User: What surface does this nanobody cover on its target, a TonB family protein from Sporocytophaga?

Target sequence: MHKIVFTASFLMFSSVVSFSQTSNKNFAVSKTKETSYVNGEDDLYGFIFKHLKYSEEAKAKKIEGEVMVSFFVEKDSSITNIKILRDMGYGCGDSIRALFKNIKYVPAQENGVAVRSNVMVNIPVRSH

Starting nanobody: QVQLVESGGGLVQAGASLRLSCAASGSIARIRKGTMGWYRQAPGKQRELVAAIRIASFRLNYADSVKGRFTISRDRAKNMVYLQMNSLKPEDTAVYYCNFRLRTPTIDENSWGQGTQVTVSS

Backbone model:
């Protein structure tokens, strides 16, 4: 009989997670690291604020709002499949897409191995 | 410590919309780094994530059951977080809680509001 009670049997968690059983800590724990903006999450807002370009209409109207965007971070740190899920007009979605073409993220990792991941962000925009 | 106050719950019919609000106050500097979100708990069930936003990176996360119907958003100037709930279903009935989470090597904060009841009748 084993003194180490670690079973992952009930943790056939589909969904992205799986543990279901008990006995608490009877399964191996994977080490996961989330994807993040390459210069750190705390610096993303400053970068966007400094570099996001606004149309002349946006500037004249002194717009303020949010643009929701999704994209994939590939294993090689590139960003692909940039989709504007909610735009606020005035060309803001296109400006966000253009900005994100050159931005880099650190890929997510599972047990030290880079993995592709999906990211969804709601970017504040303010032309004034 | 961050203090959280929810509002906007109520009784509505299936298919209707509600907007929940969460006002955050207290340690404002912490708010700029943490994660704010909404959880819900139906009677007899465990509290589950509904939607969250990471403050510094704007990262969004939604439960699969609400994707496309619910939208989390933030007013940075007012330290408010909102949950717009559209196309409500009876299974959305629960107490909804605002949450703030910040975990660093020196801080481990997990603050909850009092909750606001949402009831969706068929």
């Amino acid at each position: 009989m084993h003194k180490i009670v670690f079973t992952a049997s009930f943790l056939m968690f589909s969904s992205v997670v799986s543990f279901s059983q008990t006995s608490n800590k009877n399964f191996a724990v994977s080490k996961t690291k989330e994807t993040s903006y390459v210069n750190g999450e705390d610096d993303l807002y400053g970068f966007i604020f400094k570099h996001l370009k606004y149309s002349e209409e946006a500037k004249a109207k002194k717009i303020e709002g949010e643009v929701m965007v999704s994209f994939f971070v590939e294993k090689d740190s590139s960003i692909t499949n940039i989709k504007i899920l909610r735009d606020m007009g005035y060309g803001c979605g296109d400006s966000i897409r253009a900005l994100f073409k050159n931005i880099k993220y650190v890929p997510a990792q599972e047990n030290g191995v880079a993995v592709r991941s999906n990211v969804m962000v709601n970017i504040p925009v303010r032309s004034h | 410590q961050v203090q959280l106050v929810e509002s906007g719950g109520g009784l509505v019919q299936a298919g209707a919309s509600l907007r929940l609000s969460c006002a955050a106050s207290g340690s404002i500097a912490r708010i700029r780094k943490g994660t704010m979100g909404w959880y819900r708990q139906a009677p007899g069930k465990q509290r589950e994530l509904v939607a969250a936003i990471r403050i510094a990176s704007f990262r969004l996360n939604y439960a699969d059951s609400v994707k496309g119907r619910f939208t989390i958003s933030r007013d940075r100037a007012k330290n408010m977080v909102y949950l717009q709930m559209n196309s409500l279903k009876p299974e959305d009935t629960a107490v909804y809680y605002c949450n703030f989470r910040l975990r660093t090597p020196t801080i481990d904060e997990n603050s909850w509001g009092q909750g606001t009841q949402v009831t969706v009748s068929s």

Model: It covers a target strand around Met120 and Asn122, the nearby Tyr45 and Pro124, and an acidic patch of Glu34, Glu41 and Asp42. The binder's CDR2 supplies most contacts, pairing its backbone with that strand. Numbering is sequential along each chain, not by an antibody scheme. All structures here, and every gain, loss or neutral effect, are computed rather than measured.

User: With the starting design as the template, what does Ser57→Lys/Leu60→Trp do in the binder?

Model: The variant ranks lower. In the template, Ser57 rests against target Glu41, while Leu60 lies on Met68 and the strand from Met120 to Asn122. Both replacements add bulk and may crowd the interface, but the variant has no reliable pose to show this.

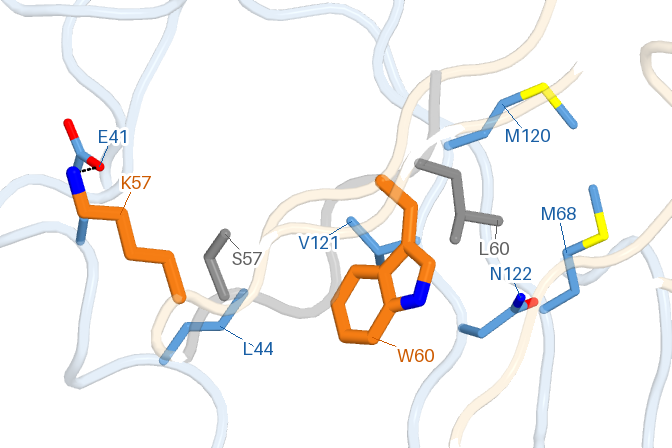
Ser57→Lys/Leu60→Trp near target Glu41, Met68 and Met120, with old side chains gray, new ones orange and target residues blue. Dashes in these pictures mark polar contacts in a single prediction; some don't hold up in repeat predictions, and the text doesn't count them.

User: What about Lys33→Asn/Phe58→Trp?

Model: Predicted binding is reduced, and the binder's placement becomes uncertain. Asparagine cannot reproduce the salt bridge from CDR1's Lys33 to target Asp42, and tryptophan may be too large where Phe58 meets target Tyr45 and Pro124. Either could be responsible.

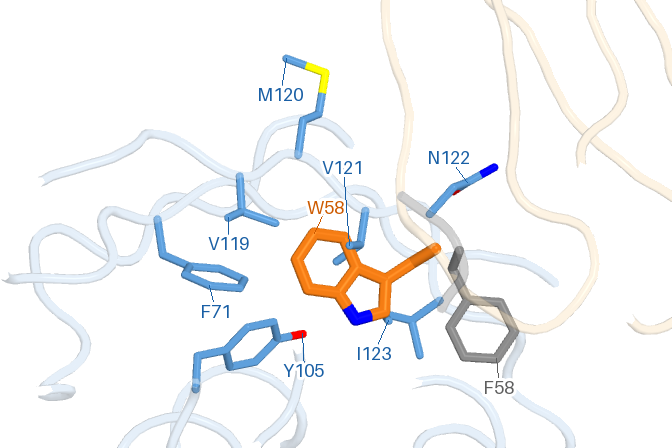
Phe58→Trp, laid onto the template's pose, near target Val121, Asn122 and Ile123.

User: And Arg54→Lys/Ser57→Lys?

Model: This ranks worse, with no dependable pose. Binder Arg54 forms a salt bridge with target Glu34. Lysine keeps the charge but lacks arginine's broad hydrogen-bonding tip, and Lys57 is much longer than serine. Extra positive charge alone seems insufficient for this acidic patch.

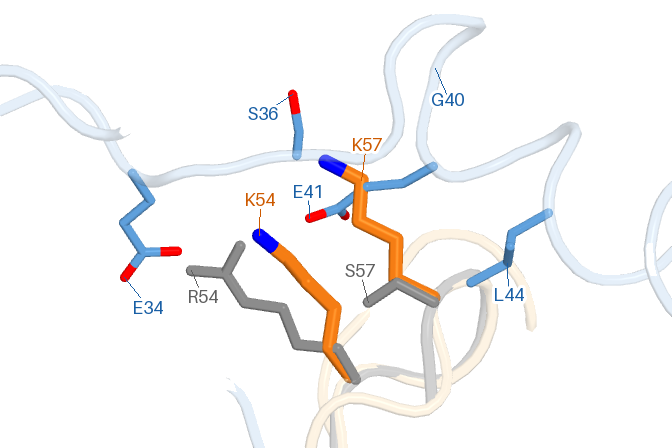
Arg54→Lys/Ser57→Lys, laid onto the template's pose, near target Glu34 and Glu41.

User: How does Arg54→Gln/Arg59→Tyr fare?

Model: It is expected to reduce affinity. Besides the Arg54 salt bridge, the template has Arg59 hydrogen-bonding to the backbone of target Thr35 and touching Val119. Removing both charges plausibly weakens attraction to the acidic surface, though the new contacts cannot be trusted.

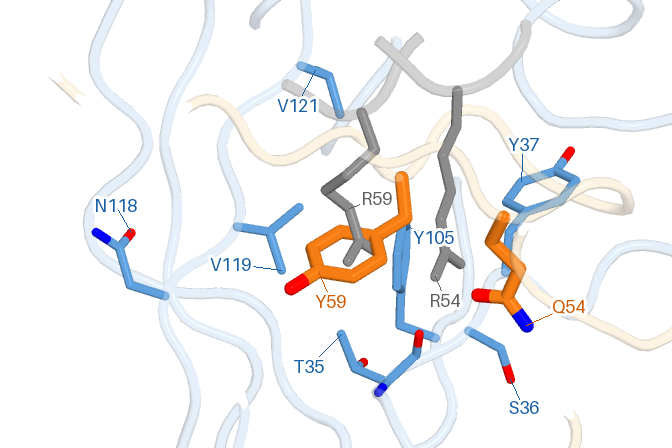
Arg54→Gln/Arg59→Tyr near target Thr35, Asn118 and Val119.

User: What happens with Arg54→Gln/Leu60→Thr?

Model: It ranks lower, and no clear binding mode emerges. The charge facing target Glu34 goes, and a polar hydroxyl arrives where leucine covered Met68 and Met120. Both could be costly, but their effects cannot be separated.

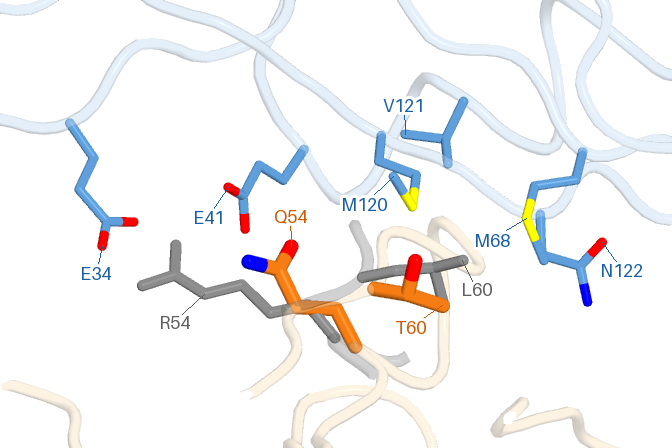
Arg54→Gln/Leu60→Thr, laid onto the template's pose, near target Glu34, Met68 and Met120.

User: And Phe58→Tyr/Leu60→Phe?

Model: The pair ranks worse and leaves the pose unresolved. Binder residues 58 and 60 make backbone hydrogen bonds to target Asn122 and Met120, respectively. Enlarging a side chain here could disturb that pairing, although this variant cannot say which replacement matters.

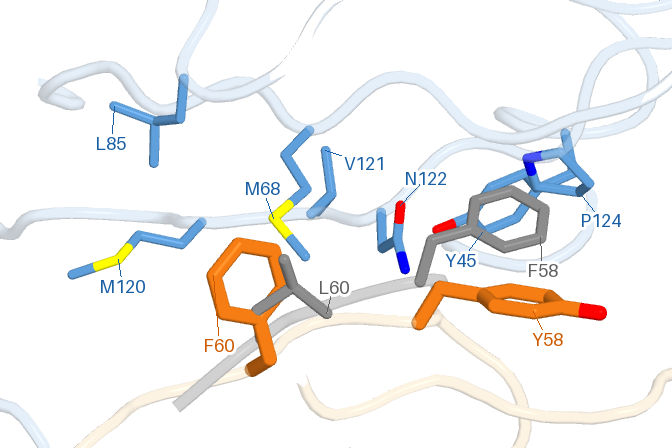
Phe58→Tyr/Leu60→Phe near target Tyr45, Met120 and Pro124.

User: What does Leu60→Ile do alone?

Model: Predicted binding is essentially unchanged. Like leucine, isoleucine touches target Met68, Met120, Val121 and Asn122 and keeps the backbone bond to Met120. The site appears to accept either shape at this size.

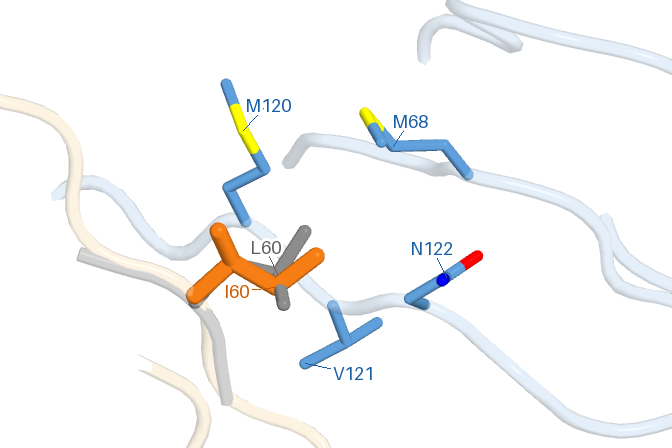
Leu60→Ile beside target Met68, Met120, Val121 and Asn122.

User: And Lys33→Arg/Leu60→Ile?

Model: It ranks about level with the template, which remains the starting design. Ile60 again preserves leucine's contacts. Arg33 loses the salt bridge to target Asp42 and finds no stable partner, suggesting that this bridge is dispensable.

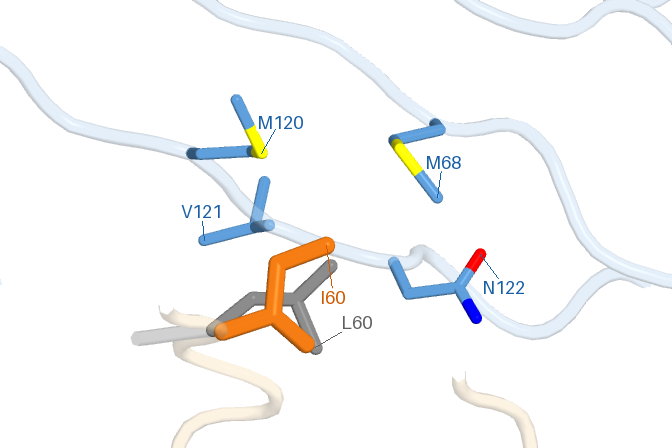
Leu60→Ile in this double variant, beside target Met68 and Met120.

User: How about Leu60→Val?

Model: This ranks higher and becomes the template. Valine gives up contact with target Met68 and Asn122 but still touches Met120 and Val121, with the backbone bond intact. Binder Ser57 also gains a hydrogen bond to target Glu41. Valine is compact and suits strands, so it may let the loop settle more comfortably.

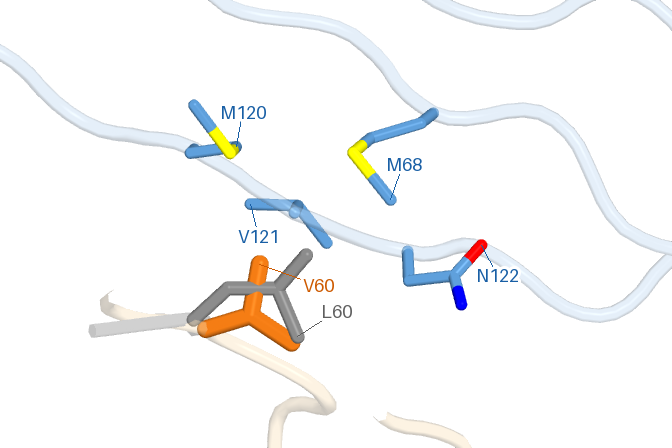
Leu60→Val near target Met68, Met120 and Val121.

User: What does Phe58→Thr/Val60→Gly do to that template?

Model: It ranks far lower, without a credible pose. Threonine lacks the ring that lay against target Tyr45 and Pro124, while glycine removes the side chain on Met120 and loosens the backbone. Together they probably undermine the strand pairing.

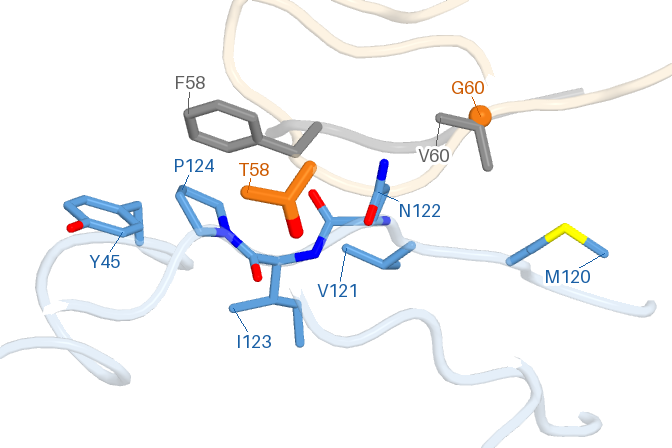
Phe58→Thr/Val60→Gly, laid onto the template's pose, near target Tyr45, Met120 and Pro124.

User: And Ser57→Asn/Phe58→Trp?

Model: Predicted binding is greatly reduced. The serine bonded to target Glu41 and the ring against Tyr45 both give way to larger side chains. Crowding is plausible, but the pose is too uncertain to confirm it.

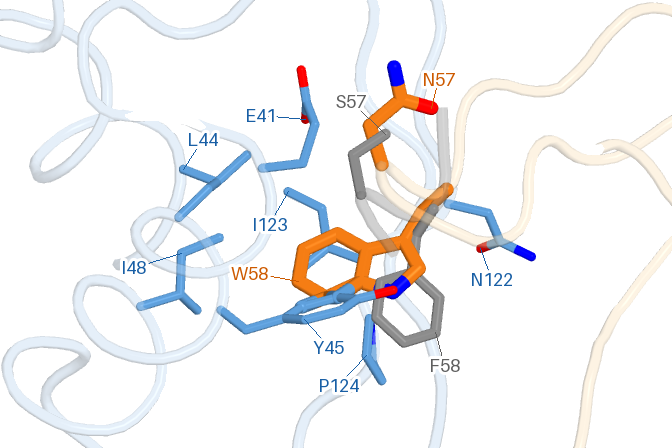
Ser57→Asn/Phe58→Trp near target Glu41, Tyr45 and Pro124.

User: What about Phe58→Tyr/Asn110→Asp?

Model: It ranks far higher, and both replacements enter the template. Tyr58 keeps phenylalanine's contacts with target Tyr45, Pro124 and Asn122, while position 110 in CDR3 has no steady target contact before or after. Elsewhere, binder Arg54 gains contact with Glu41 and a salt bridge to Asp42, and Arg59 gains one to Glu41.

These may contribute, but the local contacts do not explain the gain or assign it to either replacement. Tyrosine is evidently acceptable here, which casts suspicion on Phe60 in the earlier pairing.

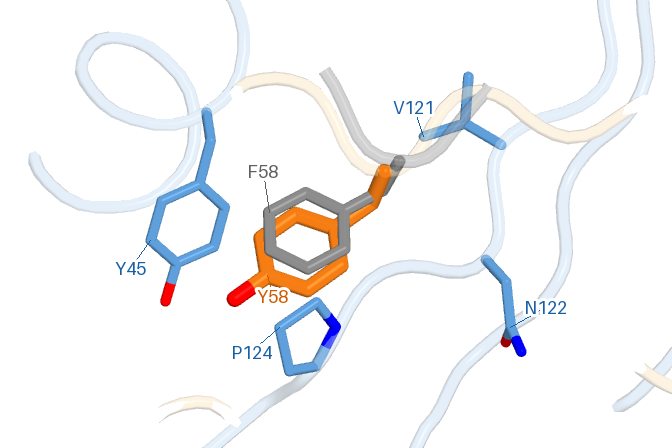
Phe58→Tyr beside target Tyr45, Asn122 and Pro124.

User: How does Asn61→Tyr/Arg103→Lys compare?

Model: It is expected to enhance affinity, and both are carried forward. Asn61 in CDR2 had no lasting target contact, whereas tyrosine reaches Glu34, lying against it and forming a hydrogen bond. Neither residue at CDR3 position 103 engages the target steadily. Tyr61 is thus the likelier contributor, though it is not isolated.

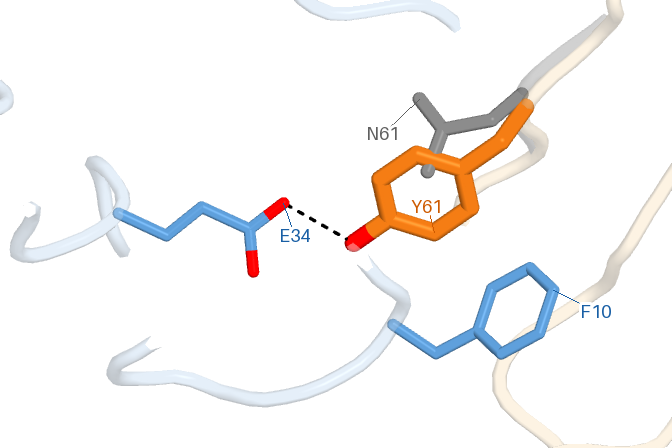
Asn61→Tyr near target Phe10 and Glu34.

User: And Tyr58→Ile/Tyr61→Arg?

Model: The variant ranks much worse and cannot be placed reliably. Isoleucine offers no flat ring to target Tyr45 and Pro124. Arginine could in principle pair with Glu34, but it replaces a tyrosine already bonded there. Either loss may matter.

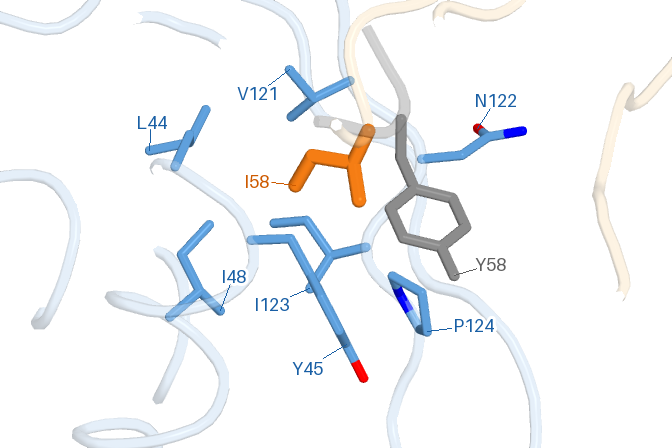
Tyr58→Ile near target Tyr45, Asn122 and Pro124.

User: What of Arg59→Trp/Tyr61→Arg?

Model: Predicted binding falls sharply, with no settled pose. In this template, Arg59 forms a salt bridge with target Glu34, bonds to the Thr35 backbone and touches Val119. Tryptophan cannot form that bridge, and moving the charge to position 61, at tyrosine's expense, apparently does not compensate.

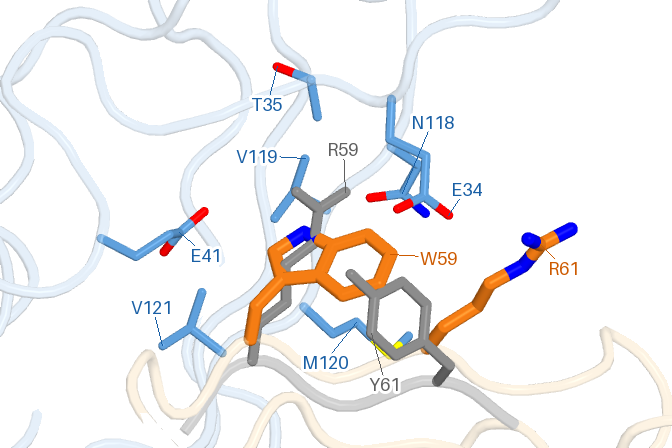
Arg59→Trp/Tyr61→Arg near target Glu34, Thr35 and Val119.

User: What does Ser57→Asn do by itself?

Model: It ranks far lower. Asparagine still hydrogen-bonds to target Glu41 but loses the contact serine has with Leu44, and the pose shifts. Binder Arg54 loses Glu41 and Asp42, and Ala56 loses Asp42. Framework Thr71 gains a hydrogen bond to target Arg86, without making up the difference. Position 57 seems to need a small side chain to keep its neighbors seated.

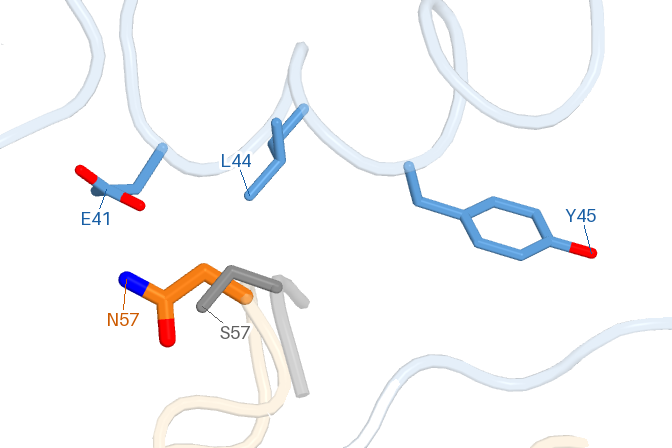
Ser57→Asn near target Glu41, Leu44 and Tyr45.

User: And Ser57's neighbor, in Tyr58→Gly/Arg101→Asn?

Model: This is expected to reduce affinity greatly, and the pose is unreliable. Glycine removes the ring on target Tyr45 and Pro124 and may loosen the backbone bond to Asn122. Arg101 in CDR3 had no stable target contact, so position 58 is the stronger suspect, though an indirect effect remains possible.

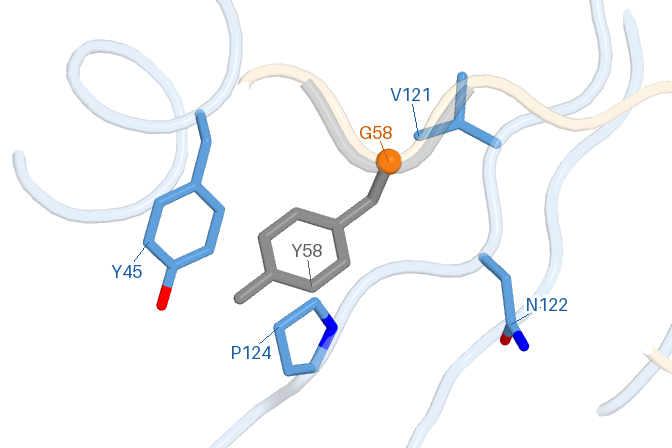
Tyr58→Gly, laid onto the template's pose, near target Tyr45, Asn122 and Pro124.

User: What happens with Ala56→Thr/Tyr61→Phe?

Model: It ranks much lower. Thr56 touches target Asp42 as alanine did, but Phe61, lacking the hydroxyl, no longer holds Glu34. The salt bridges from binder Arg59 to Glu34 and Arg54 to Asp42 also disappear, while Thr71 bonds to target Arg86. The missing hydroxyl may unsettle this network, but so may threonine's bulk.

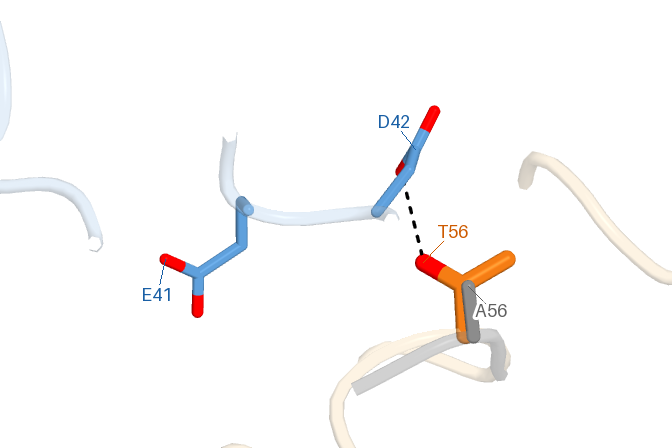
Ala56→Thr near target Glu41 and Asp42.

User: Which design ranks best overall?

Model: The one carrying Phe58→Tyr/Leu60→Val/Asn61→Tyr/Arg103→Lys/Asn110→Asp. It ranks far above the start, with a confidently predicted interface.

Its sequence: QVQLVESGGGLVQAGASLRLSCAASGSIARIRKGTMGWYRQAPGKQRELVAAIRIASYRVYYADSVKGRFTISRDRAKNMVYLQMNSLKPEDTAVYYCNFRLKTPTIDEDSWGQGTQVTVSS

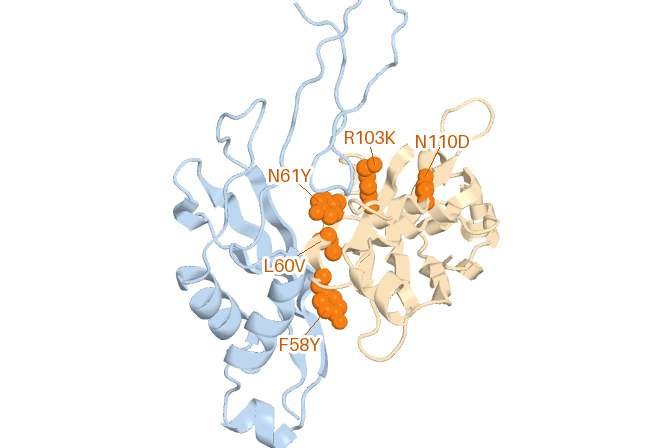
The whole final complex, with the target pale blue, the binder pale orange and side chains that differ from the start as orange spheres.

User: What does this target want from a binder?

Model: The predictions favor a CDR2 whose backbone pairs with target Asn122 and Met120 through positions 58 and 60. Position 58 suits a single aromatic ring against Tyr45 and Pro124, and position 60 a compact hydrophobic side chain, with valine ahead of leucine. Framework Tyr62 and Arg76 add support at target Met120 and Tyr45.

Along the acidic patch, they favor binder Arg54 facing Asp42, Arg59 and Tyr61 holding Glu34, and small residues at 56 and 57, especially serine against Glu41 and Leu44.

They disfavor enlarging position 57, tryptophan or a nonaromatic residue at 58, an aromatic residue, threonine or glycine at 60, and replacing Arg54, Arg59 or Tyr61. Of these warnings, only Ser57→Asn rests on a single replacement; the others are inferred from pairs.